A helical surface that mixes charged side chains with exposed aromatic ones poses a double problem: a binder has to cover the greasy parts without stranding the charges beside them. This site on a TrfB-related DNA-binding protein from Enterobacterales was such a surface, with a tryptophan and tyrosines among glutamates, lysines and arginines. The binder was a nanobody. All structures and binding effects described here were computed, and none was measured.

Target sequence: MALPKVSLETWKSLESALKNMQPKTKEFVYDVVVNGKDVSQIAKEEGLSRQTIYEAVWKFATILEKSQREKLVPVYVWLPEDLAERVKKMAEPYQKKEEEN

Starting nanobody: QVQLVETGGGLVQPGGSLRLSCTASGFPSSGYPMRWVRQAPGKGLEWLSGILSNGGLNTYADSVKGRFTISRDNAKNTLYLQMNSLQPDDTAVYFCAATDTFYKGEDSDDGLYEYWGQGTQVTVSS

Co-folded model of the target and the binder:
Amino acid sequence: MALPKVSLETWKSLESALKNMQPKTKEFVYDVVVNGKDVSQIAKEEGLSRQTIYEAVWKFATILEKSQREKLVPVYVWLPEDLAERVKKMAEPYQKKEEEN
Amino acid sequence: QVQLVETGGGLVQPGGSLRLSCTASGFPSSGYPMRWVRQAPGKGLEWLSGILSNGGLNTYADSVKGRFTISRDNAKNTLYLQMNSLQPDDTAVYFCAATDTFYKGEDSDDGLYEYWGQGTQVTVSS
């Protein structure tokens, strides 16, 4: 199984999104996803099941995925009118977020 | 409206196999992390396995590793759990859940919102 690997910079960028994760949990998740530490080793050191660690890493991975989806990119394509309307509706929640102050 | 429906549960003998299905409706076919969780009689919820939107991170609880396989068919909006070598301790209600990583509200503690199915019963006995 491939566990997520992130840079320290990526980890720091997620600090707000990780605010509700318990400090001890953040510590061992950091060791896995930033330092690449073995899950079995952490389980032994922390007195936890490997399942507990995998579940925490799973939660981190979903938070990471959500943060990546907050990055907006423009799309320039030609579509039939009915498909263009569907794309416009899909895009609607993301419009006006880049409006100037 | 968003809905997850589990199917494929039932009665099976020890050593048998079942494949559970969780069909999603009301949201885009792909792009959501999904997971399986079970609740044995008188027990709490046990996380079993998850799959990310890109199909990565197929991790398993130790209790099921090597016997269960998670997979997804995005064309059918369906998550699967192939369960082999079933034992009585696998008797439980099995739930699927989907994490809405497109959710933009701040009404959850982690900024995550999760949809749950109603569950399907799996009973392993002679």

Residues are numbered sequentially along each chain, not by an antibody scheme. Each design was built on, and compared with, the best one so far, called the working design.

## Design 1: M34G + D110Y

The nanobody's M34, in CDR1, only grazed target W58, while D110 in CDR3 formed a salt bridge with target K59. Changing both left predicted binding about the same, so neither change was kept. The pose shifted, and Y110 lay against target A17, I63, K66 and S67. The new packing may have offset the lost charge pair, though the two changes could not be judged separately.

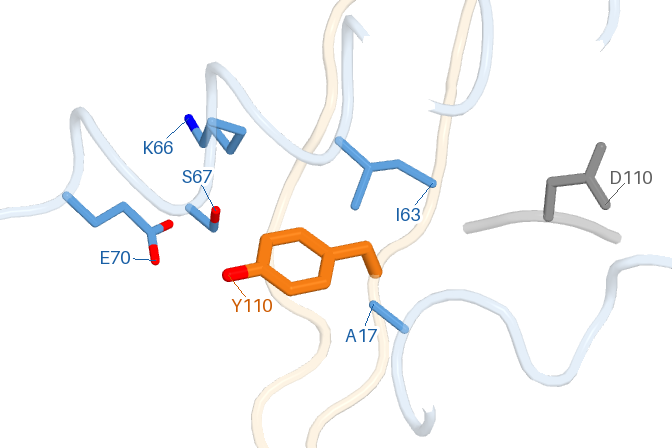
D110Y near target A17, I63, K66 and S67, with the old binder laid onto the new pose, the old side chain in gray, the new one in orange and target residues in blue. Here and below, any dashes link polar atoms that lie close in one sampled model; only those that persist from model to model count as bonds in the text.

## Design 2: G50Y + L52V

Both changes fell in CDR2, where G50 lightly touched target W58 and L52 packed against target W58 and A61. The pair was predicted to impair binding severely and was dropped. No reliable pose emerged. A ring in place of glycine might crowd the interface, and a shorter valine might leave a gap.

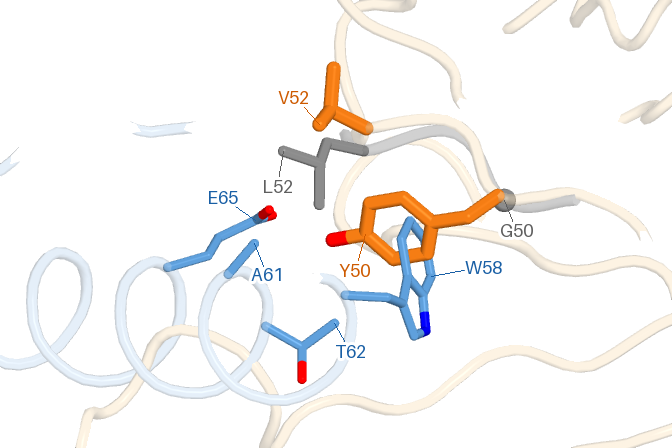
G50Y + L52V laid onto the earlier pose, beside target W58, A61, T62 and E65.

## Design 3: G50R

Here the same CDR2 glycine, at the edge of target W58, became arginine with no accompanying change. The predicted effect was negative, and the nanobody could not be placed with confidence. A flexible, charged side chain had now fared poorly here too, suggesting a shortage of room.

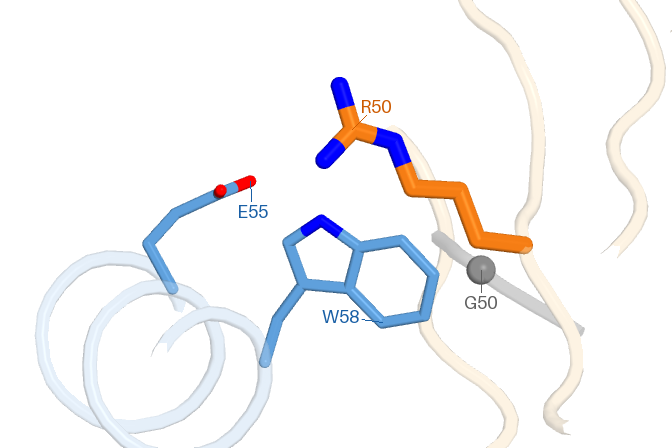
G50R beside target E55 and W58.

## Design 4: S53E

S53 in CDR2 hydrogen-bonded to both E65 and R69 of the target. With glutamate in its place, the design came out behind in the prediction and had no dependable pose. A small hydroxyl can serve an acid and a base at once, whereas a longer carboxylate would probably be repelled by target E65.

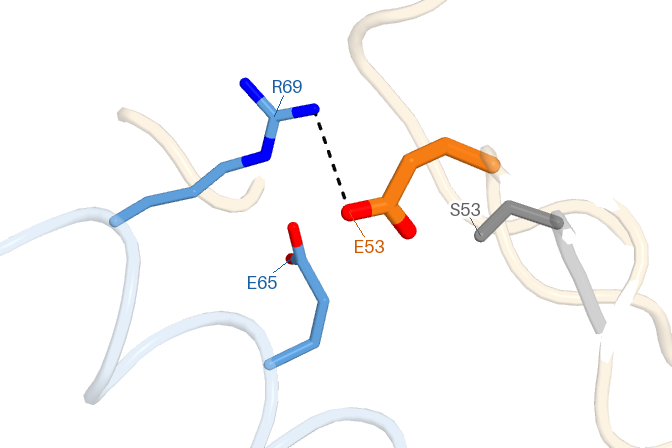
S53E with target E65 and R69.

## Design 5: G111P

Proline replaced G111, a CDR3 residue in glancing contact with target K66. The change was computed to be unfavorable, and the bound arrangement was uncertain. Proline restricts the backbone and lacks an amide hydrogen, so it may have denied the loop a shape that glycine allowed.

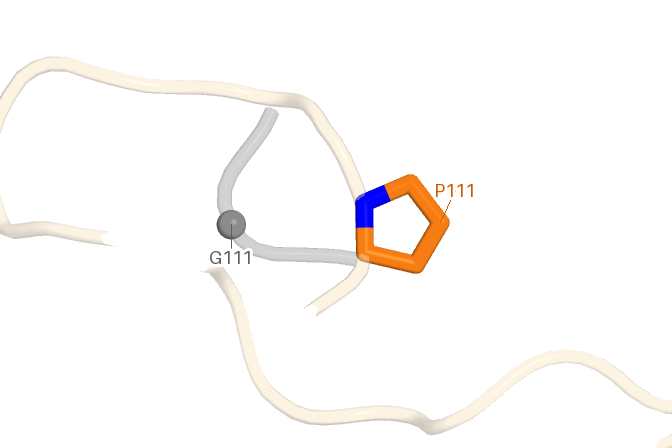
G111P laid onto the earlier pose, with no target residue close enough to be drawn.

## Design 6: T101I

In CDR3, T101 rested against target E65 and K66 and hydrogen-bonded to target R69. Isoleucine made no real difference to predicted binding, so threonine stayed.

I101 packed against all three residues without the hydrogen bond. Elsewhere, binder K104 gained a salt bridge to target E70, and binder G31 lost its backbone bond to target R69. These gains and losses apparently balanced.

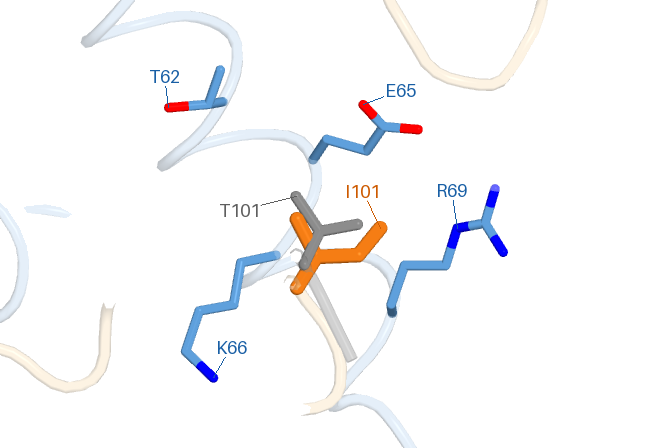
T101I among target T62, E65, K66 and R69.

## Design 7: P33T + Y103F

P33 in CDR1 sat against target W58, T62 and E65, and Y103 in CDR3 had a backbone hydrogen bond with target K66. Together, the replacements were predicted to impair binding, and they gave no trustworthy pose. Phenylalanine could in principle keep a backbone bond, which made the loss of proline the likelier cause, but neither change was tested alone.

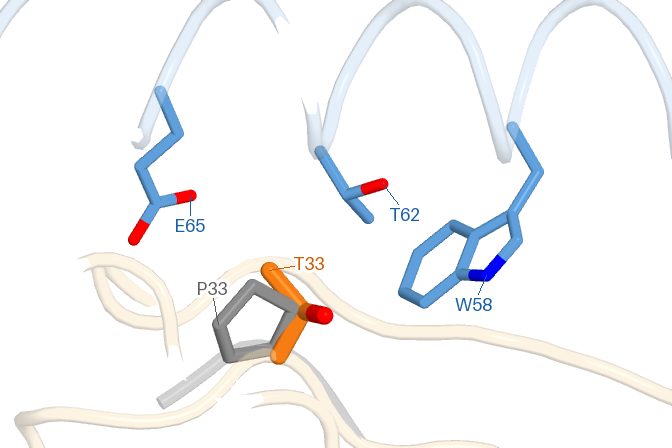
P33T laid onto the earlier pose, near target W58, T62 and E65.

## Design 8: R35M

R35 in CDR1 did two jobs, pairing with target E55 and lying against target W58. The predicted effect of methionine was negative, with the pose left unresolved. Methionine retains much of arginine's length but not its flat, charged tip, which probably suited both the acid and the aromatic ring.

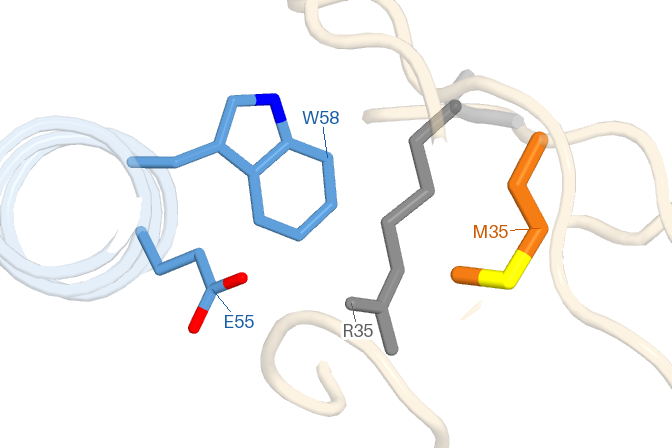
R35M next to target E55 and W58.

## Design 9: L52I

L52, the CDR2 leucine against target W58 and A61, was exchanged for its isomer. The design came out behind in the prediction, and its contacts could not be assigned reliably. Because the two residues match in size, shape was the likely issue: isoleucine branches closer to the backbone and may fit this spot less well.

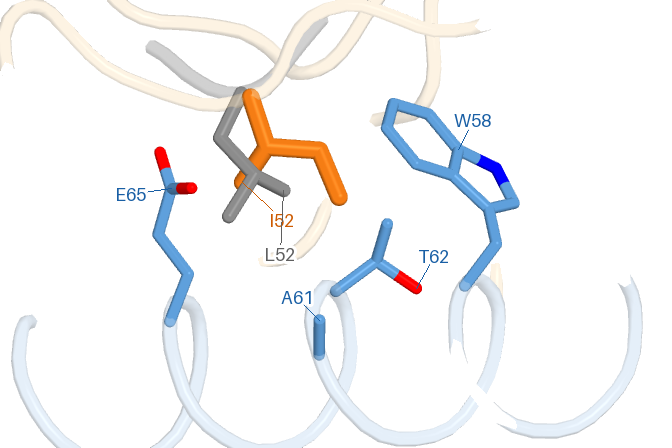
L52I laid onto the earlier pose, facing target W58, A61, T62 and E65.

## Design 10: T101L

Leucine took the place of T101, the CDR3 residue that touched target E65 and K66 and bonded to target R69. The computed effect was neutral, and the working design stood. L101 packed on the same three residues, while binder P33 lost contact with target E65. As with isoleucine, packing along these long side chains seemed to substitute for the hydrogen bond.

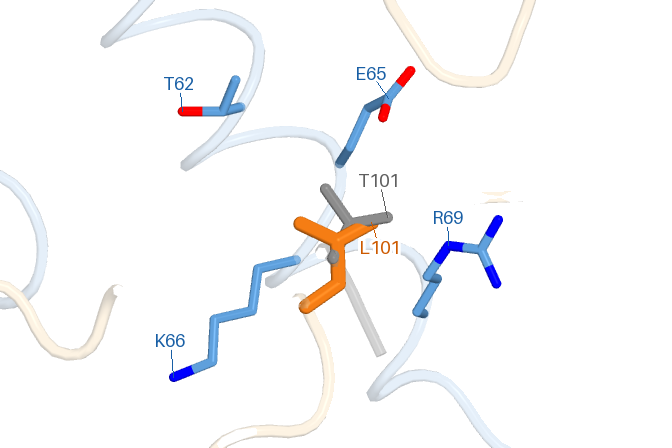
T101L with target T62, E65, K66 and R69.

## Design 11: P33F

This change put phenylalanine at CDR1 position 33, where proline met target W58, T62 and E65. It was computed to be unfavorable, and no convincing pose was found. Both designs lacking this proline had fallen behind, consistent with a need for its compact ring or its hold on the backbone.

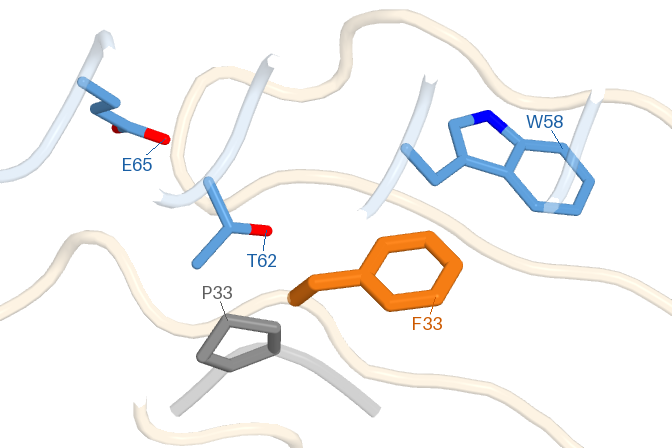
P33F beside target W58, T62 and E65.

## Design 12: I51M

I51 in CDR2 made only marginal contact with target W58. Methionine there was predicted to improve binding, and this became the working design.

M51 itself still hardly reached the target. Instead, binder S30 gained hydrogen bonds to target R69 and binder T101 gained one to target E65, while binder R35 lost its salt bridge to target E55. The benefit was probably indirect, perhaps from repacking beneath the loops.

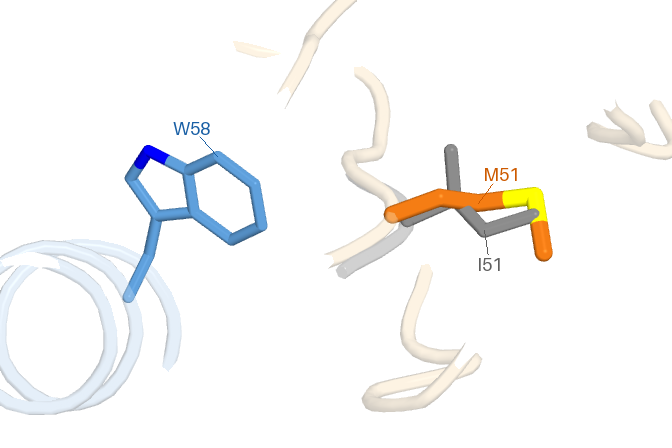
I51M near target W58.

## Design 13: R35L

In the new working design, R35 of CDR1 lay against target W58 without its former salt bridge. The predicted effect of leucine was strongly negative, and no credible pose remained. Taken with R35M, this suggested that arginine offered more than a single charge pair, possibly a cation–π interaction with the tryptophan that neither nonpolar replacement could supply.

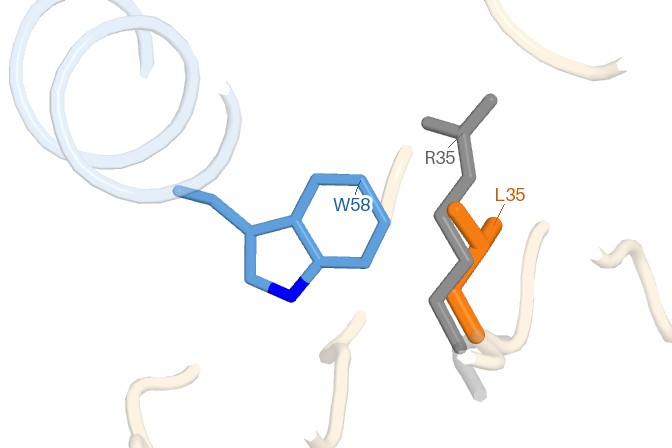
R35L beside target W58.

## Design 14: G31Q + L112Q

G31 in CDR1 had a backbone hydrogen bond with target R69, and L112 in CDR3 leaned on target I63. With glutamine at both positions, the design came out behind in the prediction.

Q31 kept the backbone bond, while Q112 touched target K59 and hydrogen-bonded to target T62. Binder R35 regained its salt bridge, but binder S30 lost its bonds to target R69. Either a disturbed CDR1 or the loss of leucine's nonpolar contact could have been responsible.

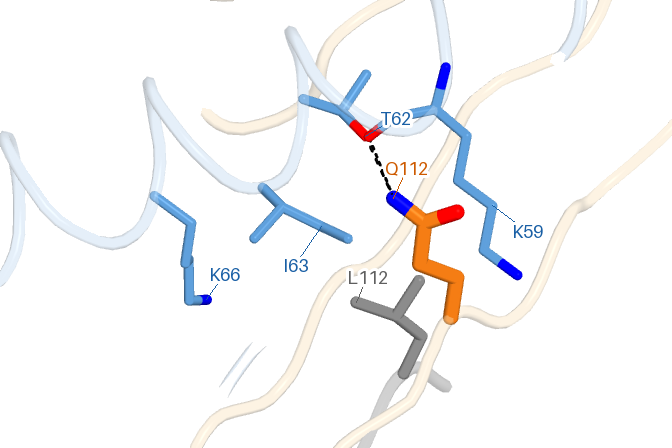
L112Q among target K59, T62, I63 and K66.

## Design 15: N54I + N58K

Two CDR2 asparagines changed: N54, which had no consistent target contact, and N58, which brushed target M1 and A2. The pair was computed to be favorable, and both joined I51M in the working design.

I54 packed against target E65, Q68 and Y94 and made a backbone hydrogen bond with that glutamate, while K58 stayed peripheral. Among other shifts, binder R35 paired with target E55 again and binder S30 let go of target R69. The new packing at position 54 was a plausible explanation, although no design separated it from the added lysine.

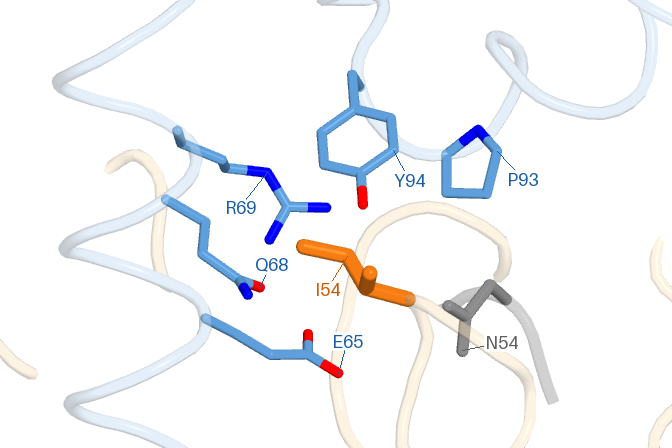
N54I near target E65, Q68, R69, P93 and Y94, with the old binder laid onto the new pose.

## Design 16: L57I

L57 in CDR2 touched A2 and P4 at the target's N-terminus. The isoleucine version came out ahead in the prediction and was carried forward.

I57 kept only the contact with target P4. Elsewhere, binder W47 reached target M1, binder S30 bonded to the backbone of target E92, and binder P28 moved from target K97 to K96. The local contacts did not explain the gain, which may have come from a small resettling of the whole interface.

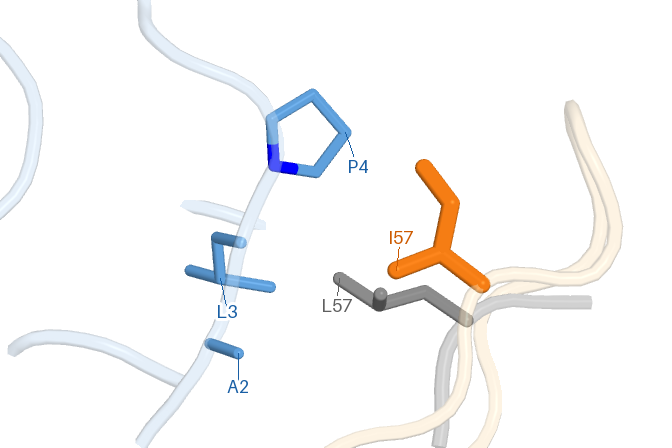
L57I alongside target A2, L3 and P4.

## Design 17: G50F

G50 in CDR2, still just skimming target W58, became phenylalanine. This was predicted to impair binding greatly, so glycine stayed.

F50 did pack against target P4 and W58, but the three contacts gained in the previous design disappeared. As the tyrosine and arginine designs had hinted, a bulky residue here probably pushed the partners out of their preferred fit. A new aromatic contact was no guarantee of a better interface.

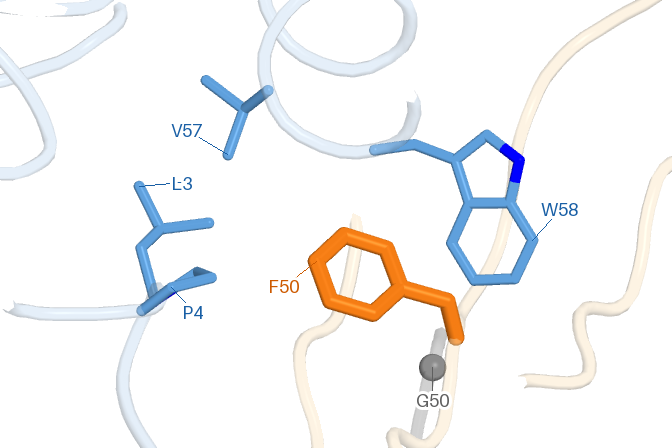
G50F with target L3, P4, V57 and W58.

## Design 18: M34A + I54Y

M34 in CDR1 scarcely met target W58, whereas I54 in CDR2 sat against target E65, Q68 and Y94. The double change was computed to be highly unfavorable and yielded no settled pose. Tyrosine may have been too large for the patch, or alanine may have left a cavity inside the nanobody. The neutral result of Design 1, which also removed M34, pointed tentatively to the tyrosine.

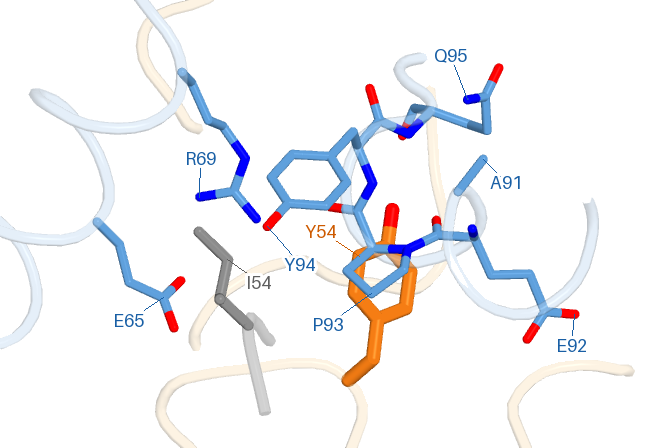
I54Y laid onto the earlier pose, near target E65, R69 and A91 through Q95.

## Design 19: D109G

D109 in CDR3 had touched target N20 in the starting complex but had no steady partner in the working design. Glycine left predicted binding essentially unchanged and was not adopted. G109 formed a backbone hydrogen bond with target N20, and binder P28 picked up target K97. The aspartate side chain seemed to contribute little.

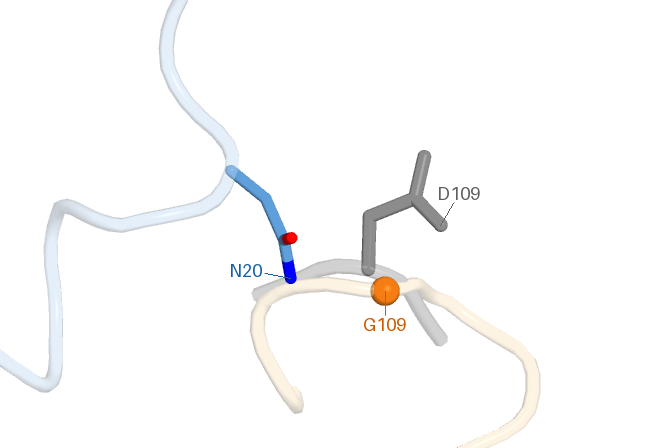
D109G next to target N20.

## The final design and what the predictions favor

The best design overall was Design 16, carrying I51M + N54I + L57I + N58K, all in CDR2. It came out far ahead of the start in the prediction, with moderate confidence in the modelled interface.

Final nanobody: QVQLVETGGGLVQPGGSLRLSCTASGFPSSGYPMRWVRQAPGKGLEWLSGMLSIGGIKTYADSVKGRFTISRDNAKNTLYLQMNSLQPDDTAVYFCAATDTFYKGEDSDDGLYEYWGQGTQVTVSS

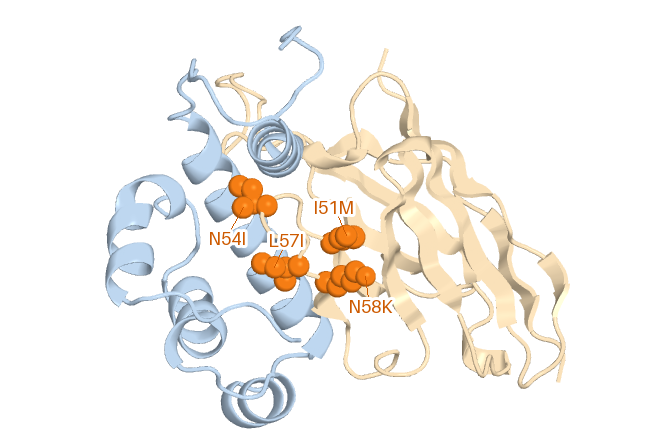
The whole final complex, with the target in pale blue, the binder in pale orange and the side chains that differ from the start as orange spheres.

The predictions favored a close fit around target W58, supplied by the binder's P33, R35 and L52 together with framework W47. That meant a compact proline at 33, an arginine at 35 that could also reach target E55, leucine rather than its isomer at 52, and glycine left in place at 50.

Around target E65, K66 and R69, they favored the small hydroxyl of binder S53, supported by backbone hydrogen bonds from all three loops. Binder D110 paired with target K59, and binder L112 added nonpolar packing. The preferred CDR2 had methionine at 51, isoleucine at 57, and isoleucine at 54 together with lysine at 58. Binder position 101 accepted threonine, isoleucine or leucine, and 109 could do without a side chain.

The changes to avoid, by these predictions, were bulk at binder position 50, an acid at 53, nonpolar replacements at 35, loss of the proline at 33, and a proline at 111.